Reading a minibinder interface on a clostridial transcriptional repressor

A tyrosine on one of the target's helices marks this site, with a leucine and a glycine about a turn before it and an arginine right after it. The target is a transcriptional repressor from Clostridia, possibly just one domain, and the binder is a 72-residue miniprotein. Every structure and outcome here is computed, so all that is said about binding is prediction, not measurement.

Target sequence: MTRQKKIILDVLKAVNTHPTAEWIYQEAKQQIPGLSLGTVYRNLNLLRDNGEIMELNYGSSQSHFDGNAANHYHFQCRNCGEVFDLELPLIKNIETKASGVDGHKIEGHRLEFYGLCKTCLSRQAWE

Starting binder sequence: QFRFDFDGNDDDLDRLFRQIERQYGRNRDYQRPLHQFYQQFYKDYERLGRNRRSAQVALQRAMDDFFRRIRQ

Backbone model:
């Protein structure tokens, strides 16, 4: 792992928020004065592709990043469009069950949930 | 105006990005447009399939938007 990639990863892992690439750049360049913005975007995409971080879309044009590479779930309301972090522990054994089917080595999964958020659900009850 | 030669592989992307940063990266007024350039490029590149042609398309769109933004 290159020094620049490690610093970017460490910056992201030091917080439990979901910062943008812009925020990560400002924090990382304090340790790497010559750090370019292109380097940050390249390394974030490499880290995501390698499963070391998670990229999130909250219904905006800007991606957010989570240094917790552990998969976790999101919920989108089909009425208001809001995207929520879902406080549901990962469902165990999905990869194991999937790996037993055709001899594939299955290393992970993603699930997205949709429906009505509690605010929209309570408003629908009044209609 | 900025001109580039690009054939879509990872080494060409690195070369191009270093070139853009060298020319525009020191000017505080271009920092926000540069963020938007990278955001737009990777969004389109990922959506279009991460091949040579999608990199060319994504790059052309991102460059067009970048120069439009810095000329206003």
């Amino acid at each position: 792992m290159t020094r620049q990639k490690k610093i970017i990863l460490d910056v992201l892992k030091a917080v439990n928020t979901h910062p943008t690439a812009e925020w990560i750049y400002q924090e990382a360049k304090q340790q790497i004065p010559g750090l370019s913005l292109g380097t940050v975007y390249r390394n974030l995409n490499l880290l995501r592709d390698n499963g070391e971080i998670m990229e999130l879309n909250y219904g905006s044009s800007q991606s957010h990043f989570d240094g917790n590479a552990a998969n976790h779930y999101h919920f989108q309301c089909r009425n208001c469009g809001e995207v929520f972090d879902l406080e549901l522990p990962l469902i165990k054994n999905i990869e194991t069950k999937a790996s037993g089917v055709d001899g594939h080595k299955i290393e992970g999964h993603r699930l997205e949930f949709y429906g009505l958020c509690k605010t929209c659900l309570s408003r629908q009850a009044w209609e | 105006q900025f001109r580039f030669d690009f054939d879509g592989n990872d080494d060409d992307l690195d070369r191009l990005f270093r070139q853009i940063e060298r020319q525009y990266g020191r000017n505080r007024d271009y920092q926000r447009p540069l963020h938007q350039f990278y955001q737009q490029f990777y969004k389109d590149y990922e959506r279009l399939g991460r091949n040579r042609r999608s990199a060319q398309v994504a790059l052309q769109r991102a460059m067009d938007d970048f120069f439009r933004r810095i000329r206003q």

The binder's first helix lies along the target's Ser36, Leu37, Gly38 and Arg42. Its second helix runs past the target's Glu22, Tyr41, Asn45 and Arg48. Each variant is made from, and compared with, the best design so far, called the working design.

Does Y38F hurt or help predicted binding? Result: neither, and it is not kept. The binder's Phe38 rests against the target's Leu37, Gly38 and Tyr41 just as the tyrosine does, which suggests that the hydroxyl adds little here.

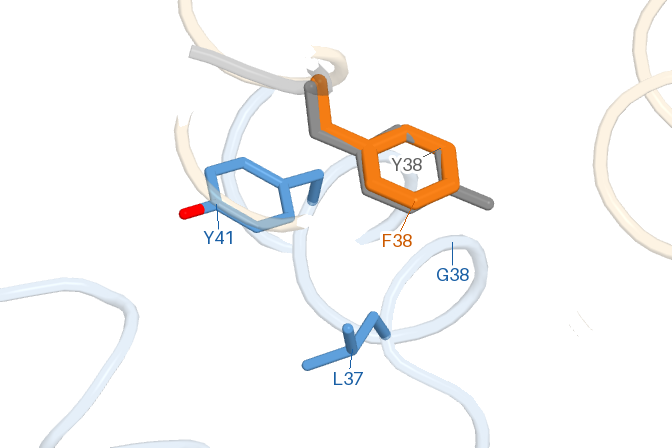
Y38F beside the target's Leu37, Gly38 and Tyr41, with the old side chain gray, the new one orange and target residues blue. Dashes in these pictures mark polar contacts in a single prediction; the text counts only contacts that most of the models share.

What happens when H35Q and Y38K are introduced together? Result: predicted binding decreases. In the working design, the binder's His35 lies against the target's Glu22 and Leu37 and hydrogen bonds to Tyr41, while the binder's Tyr38 covers the neighbouring patch. The variant cannot be placed reliably on the target. Trading both rings for flexible polar chains probably costs packing, though the blame cannot be divided.

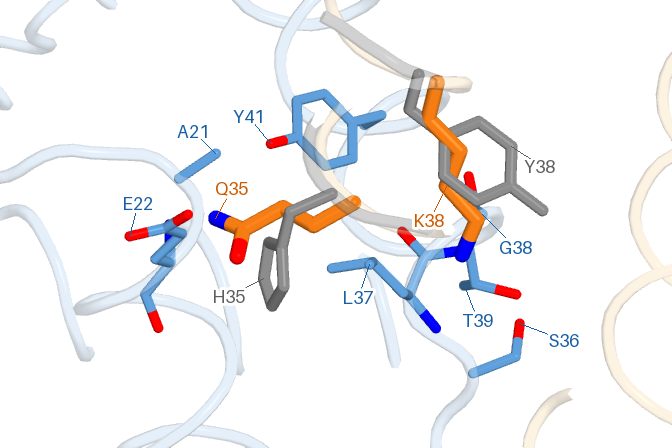
H35Q and Y38K laid onto the earlier design's pose, near the target's Glu22, Leu37, Gly38 and Tyr41.

Is L13M with Q39R an improvement or a regression in predicted binding? Result: an improvement, and both substitutions enter the working design. The binder's Gln39 contacts the target's Tyr41 and Gln62. Arg39 gives up the hydrogen bond to Tyr41 but still lies against both residues, and it reaches into a target loop, bonding to Ser63 and the backbone of Ser60 and Ser61. A long hydrogen-bond donor plausibly suits these oxygens. On the binder's first helix, Met13 grazes the target's Arg42, where Leu13 has no lasting contact. The binder's Asp14 and His35 also gain hydrogen bonds, to the target's Thr39 and Glu22 respectively. Neither substitution is tried alone, so the credit belongs to the pair.

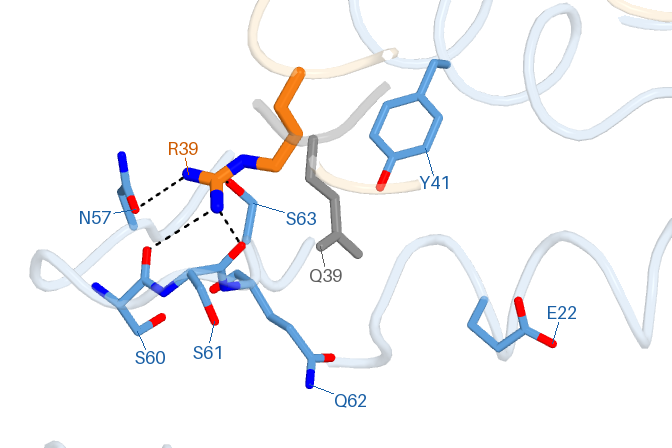
Q39R with the target's Tyr41 and loop residues Ser60, Ser61, Gln62 and Ser63.

Is D14Y predicted to improve on the working design? Result: no, it is a step backward. The binder's Asp14 forms a salt bridge with the target's Arg42 and a hydrogen bond with Thr39. Tyrosine is bulky and uncharged, so it likely cannot fill that role, and the variant's position on the target becomes uncertain.

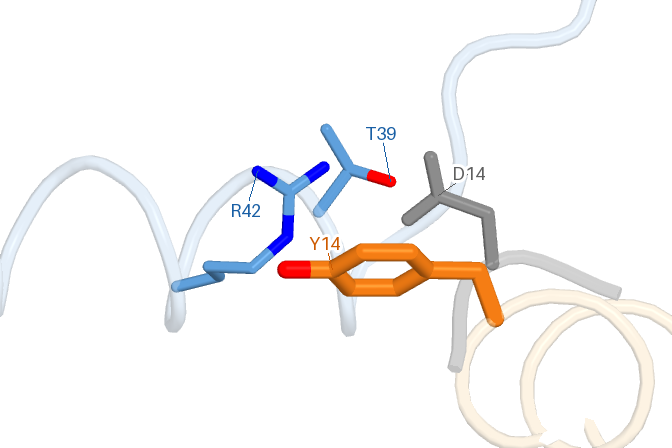
D14Y laid onto the earlier design's pose, beside the target's Thr39 and Arg42.

How would you characterise the outcome of H35Y? Result: predicted binding is severely impaired, with no dependable model of the complex. The binder's His35 nestles among the target's Ala21, Glu22, Leu37 and Tyr41, hydrogen bonding to Glu22 and Tyr41. Tyrosine keeps a ring, but it is longer and lacks the ring nitrogens, so it probably matches neither the space nor the bonding partners.

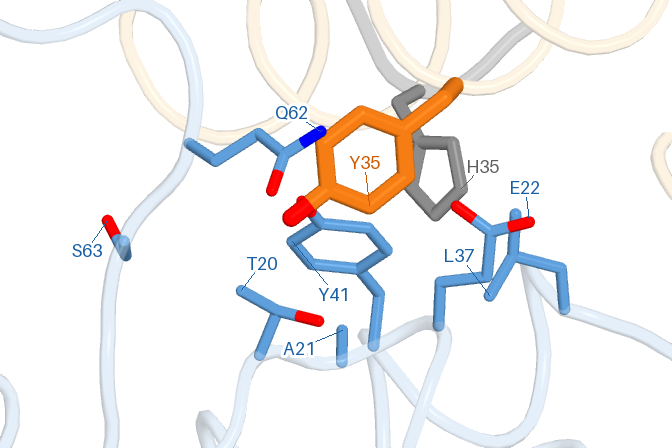
H35Y among the target's Ala21, Glu22, Leu37 and Tyr41.

Does D10N with Y42R weaken the modelled interaction? Result: yes, greatly, and no convincing arrangement emerges. The binder's Asp10 pairs with the target's Arg42, and the binder's Tyr42 lies against the target's Tyr41, Arg42 and Asn45. One substitution removes a negative charge and the other replaces a ring with a positive charge, both beside the same target arginine. Either or both could be responsible.

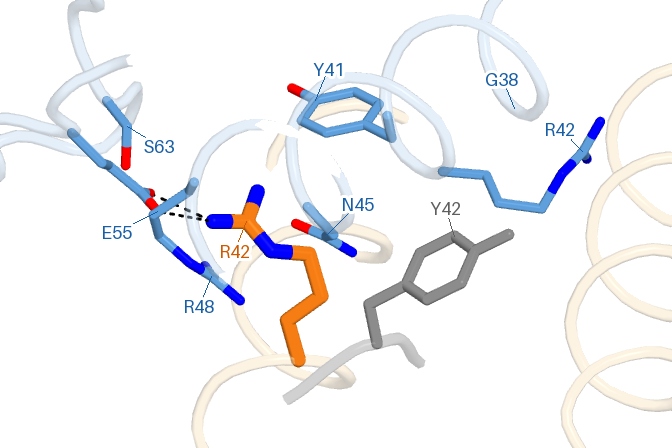
Y42R near the target's Tyr41, Arg42, Asn45 and Arg48.

Does Y38E with E46P hurt or help predicted binding? Result: it hurts badly, leaving the binder's placement unresolved. Glutamate at binder position 38 offers a charge to the largely nonpolar patch of the target's Leu37, Gly38 and Tyr41. Proline at binder position 46 removes the acid that pairs with the target's Arg48 and may distort the second helix. Both are plausible causes, and this variant cannot separate them.

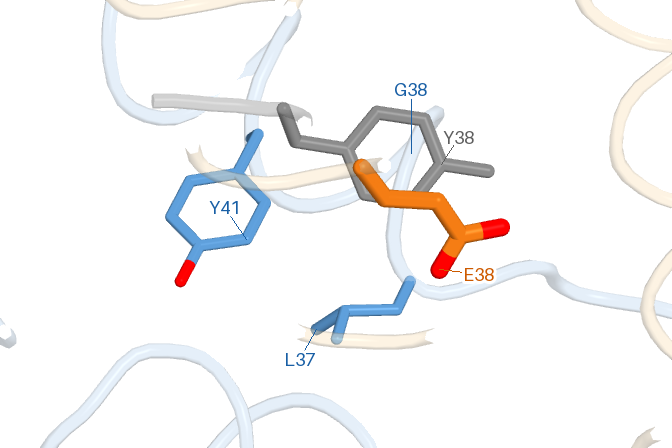
Y38E facing the target's Leu37, Gly38 and Tyr41.

What happens when Q31R is introduced? Result: predicted binding increases, and Arg31 joins the working design. The binder's Gln31 only skims the target's Glu22, whereas arginine forms a salt bridge with it. Extra reach and a complementary charge are the likely reasons for the gain. Elsewhere, the binder's Met13 settles against the target's Arg42.

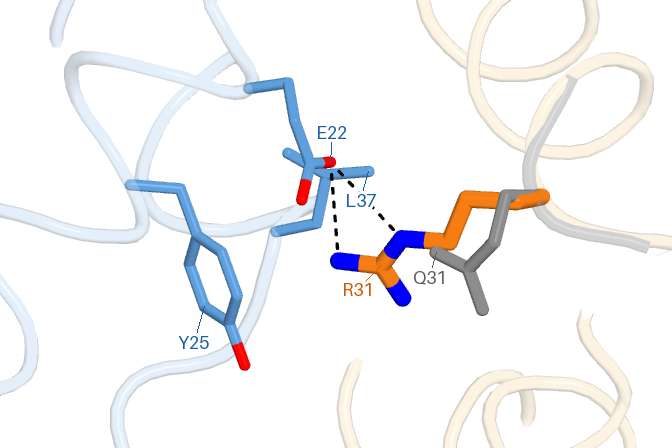
Q31R with the target's Glu22, Tyr25 and Leu37.

Is E21I an improvement or a regression in predicted binding? Result: a large regression, without a trustworthy bound structure. The binder's Glu21 lies against the target's Ser36 and Leu37 and hydrogen bonds to the backbone of Leu37 and Gly38. Backbone NH groups at the start of a helix lack partners within it, and a carboxylate suits them well. Isoleucine cannot accept these bonds, which probably explains the loss.

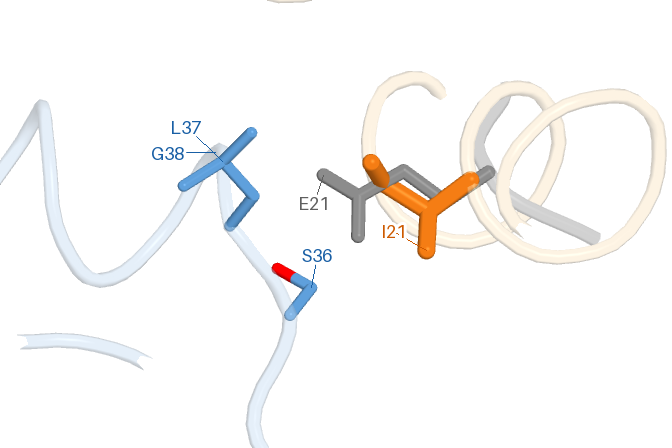
E21I laid onto the earlier design's pose, beside the target's Ser36, Leu37 and Gly38.

Is F17S with R39I predicted to improve on the working design? Result: no, it falls behind. The binder's Ser17 still meets the target's Gly38, though with a much smaller side chain than phenylalanine. The binder's Ile39 keeps contact with the target's Tyr41 but loses the arginine's contact with Gln62 and its hydrogen bonds, here to Asn57, Ser63 and the Ser61 backbone. The binder's Met13 also slips off the target's Arg42. Losing the loop is the most visible change, but the missing ring may matter too.

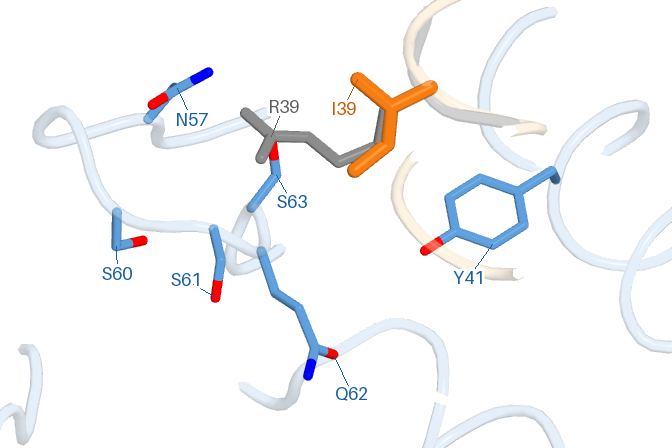
R39I with the target's Tyr41, Asn57, Ser61, Gln62 and Ser63.

How would you characterise the outcome of F17Q? Result: predicted binding is strongly impaired, and the complex cannot be modelled with assurance. The binder's Phe17 covers the target's Gly38. Glycine has no side chain, so it leaves a flat spot that a ring may fit better than a polar group does. The contacts do not explain why glutamine fares worse than the variant carrying serine here.

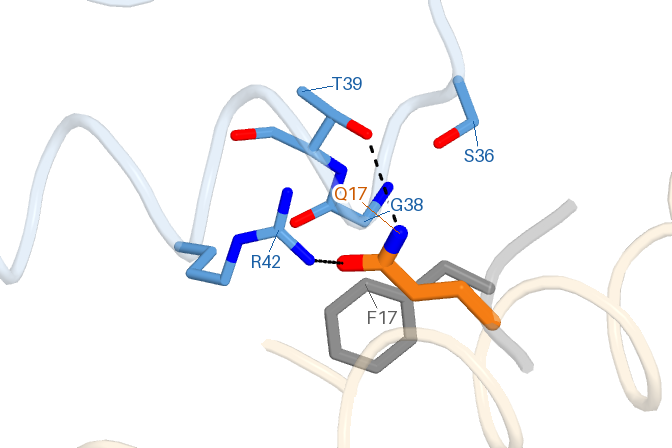
F17Q near the target's Ser36, Gly38, Thr39 and Arg42.

Does R18K weaken the modelled interaction? Result: no, it is essentially unaffected, and the working design keeps Arg18. Either side chain only brushes the target's Gly34 and Ser36, so exchanging one positive residue for another at this edge appears to matter little.

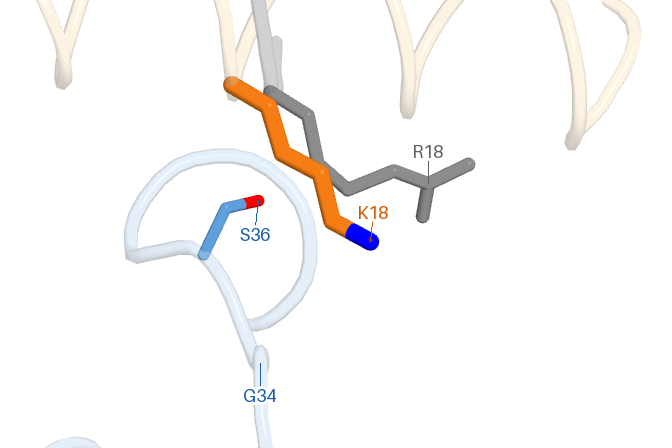
R18K beside the target's Gly34 and Ser36.

Does Q36I hurt or help predicted binding? Result: neither, so Gln36 stays. The binder's glutamine has only a glancing contact with the target's Ser61, and isoleucine has no consistent partner, although the binder's Arg32 now leans on that serine. Position 36 seems peripheral.

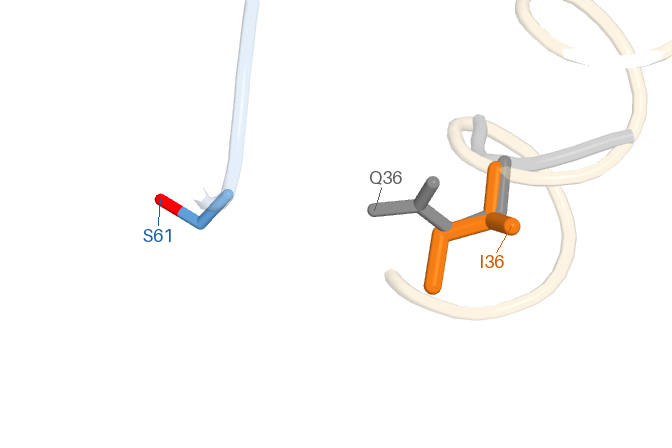
Q36I near the target's Ser61.

What happens when E21D is introduced? Result: predicted binding stays about level, and Glu21 is retained. The binder's shorter Asp21 still touches the target's Ser36 and bonds to the Leu37 backbone, though it no longer bonds to Gly38 or packs against Leu37. Set beside E21I, this suggests that the carboxylate matters more than the length of the chain carrying it.

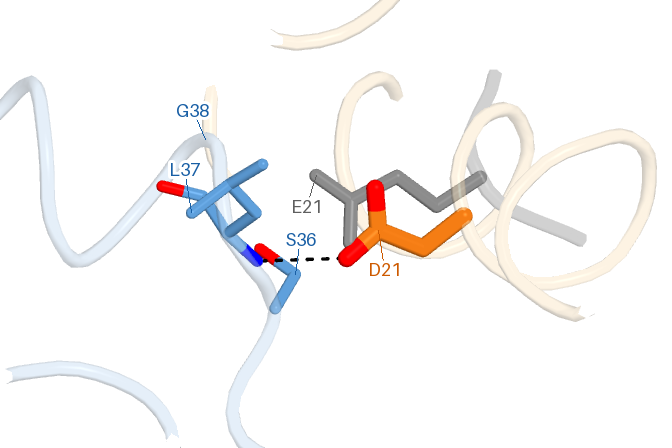
E21D with the target's Ser36, Leu37 and Gly38.

Is Y42F an improvement or a regression in predicted binding? Result: a large improvement, and Phe42 enters the working design. Both binder rings lie against the target's Tyr41, Arg42 and Asn45, so the contacts do not account for the gain. One possibility is that the tyrosine's hydroxyl is partly buried without a good partner, a cost that phenylalanine avoids while keeping the ring.

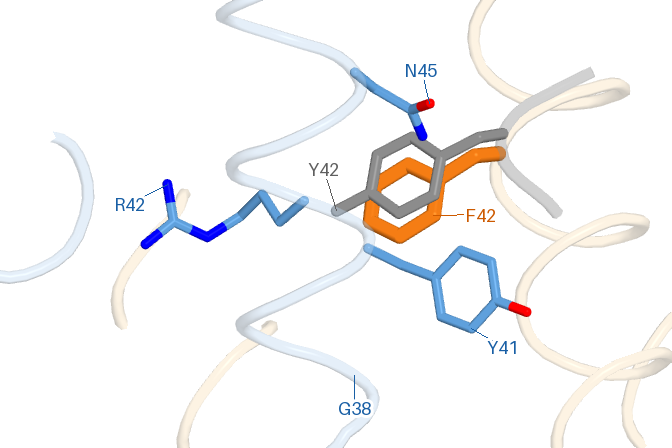
Y42F against the target's Gly38, Tyr41, Arg42 and Asn45.

Is H35V predicted to improve on the working design? Result: no, it is a step down. The binder's Val35 makes only faint contact with the target's Glu22, Leu37 and Tyr41, and the histidine's hydrogen bonds disappear. The binder's Glu46 gains a hydrogen bond to the target's Asn45, while the binder's Phe42 loses touch with it. With both the larger tyrosine and the smaller valine doing worse, histidine appears to offer the size and polarity this spot needs.

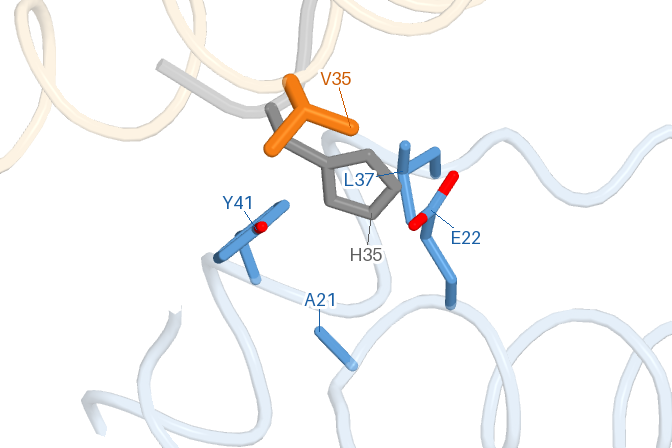
H35V among the target's Ala21, Glu22, Leu37 and Tyr41.

How would you characterise the outcome of Y38Q with F42L? Result: predicted binding is heavily impaired, and no credible placement is found. The binder's Tyr38 and Phe42 sit a turn apart, both against the target's Tyr41, and together span the surface from Leu37 to Asn45. Removing both rings probably strips away much of the central packing, though neither substitution is isolated.

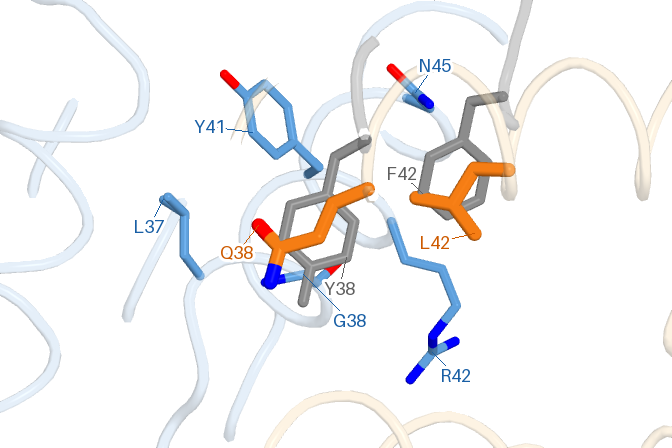
Y38Q and F42L facing the target's Leu37, Gly38, Tyr41, Arg42 and Asn45.

The best design overall carries L13M, Q31R, Q39R and Y42F. It is predicted to bind far better than the starting design, and its interface is modelled with confidence.

Final binder sequence: QFRFDFDGNDDDMDRLFRQIERQYGRNRDYRRPLHQFYRQFFKDYERLGRNRRSAQVALQRAMDDFFRRIRQ

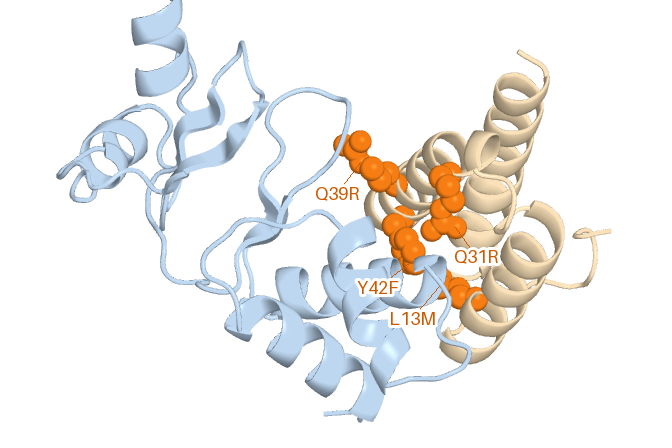
The whole final complex, with the target pale blue, the binder pale orange and the side chains that differ from the start as orange spheres.

The predictions favor a binder that surrounds the target's Leu37, Gly38 and Tyr41 with rings: phenylalanine at binder position 17, histidine at 35, tyrosine or phenylalanine at 38, and phenylalanine in preference to tyrosine at 42. Around this core, they favor an acid of either length at binder position 21 for the target's exposed backbone, aspartate at 14 for the target's Thr39 and Arg42, and arginine at 31 for the target's Glu22. Arginine at binder position 39, reaching the target's Ser61 loop, is favored together with methionine at 13. The binder's Asp10 and Glu46 pair with the target's Arg42 and Arg48, though their separate worth is untested, while binder positions 18 and 36 tolerate the substitutions tried.

The predictions argue against removing the acids at binder positions 14 and 21, exchanging His35 for tyrosine or valine, and putting glutamine at 17. On the less direct evidence of paired substitutions, they also discourage polar or charged chains in place of the rings at 38 and 42, isoleucine at 39, and proline within the second helix.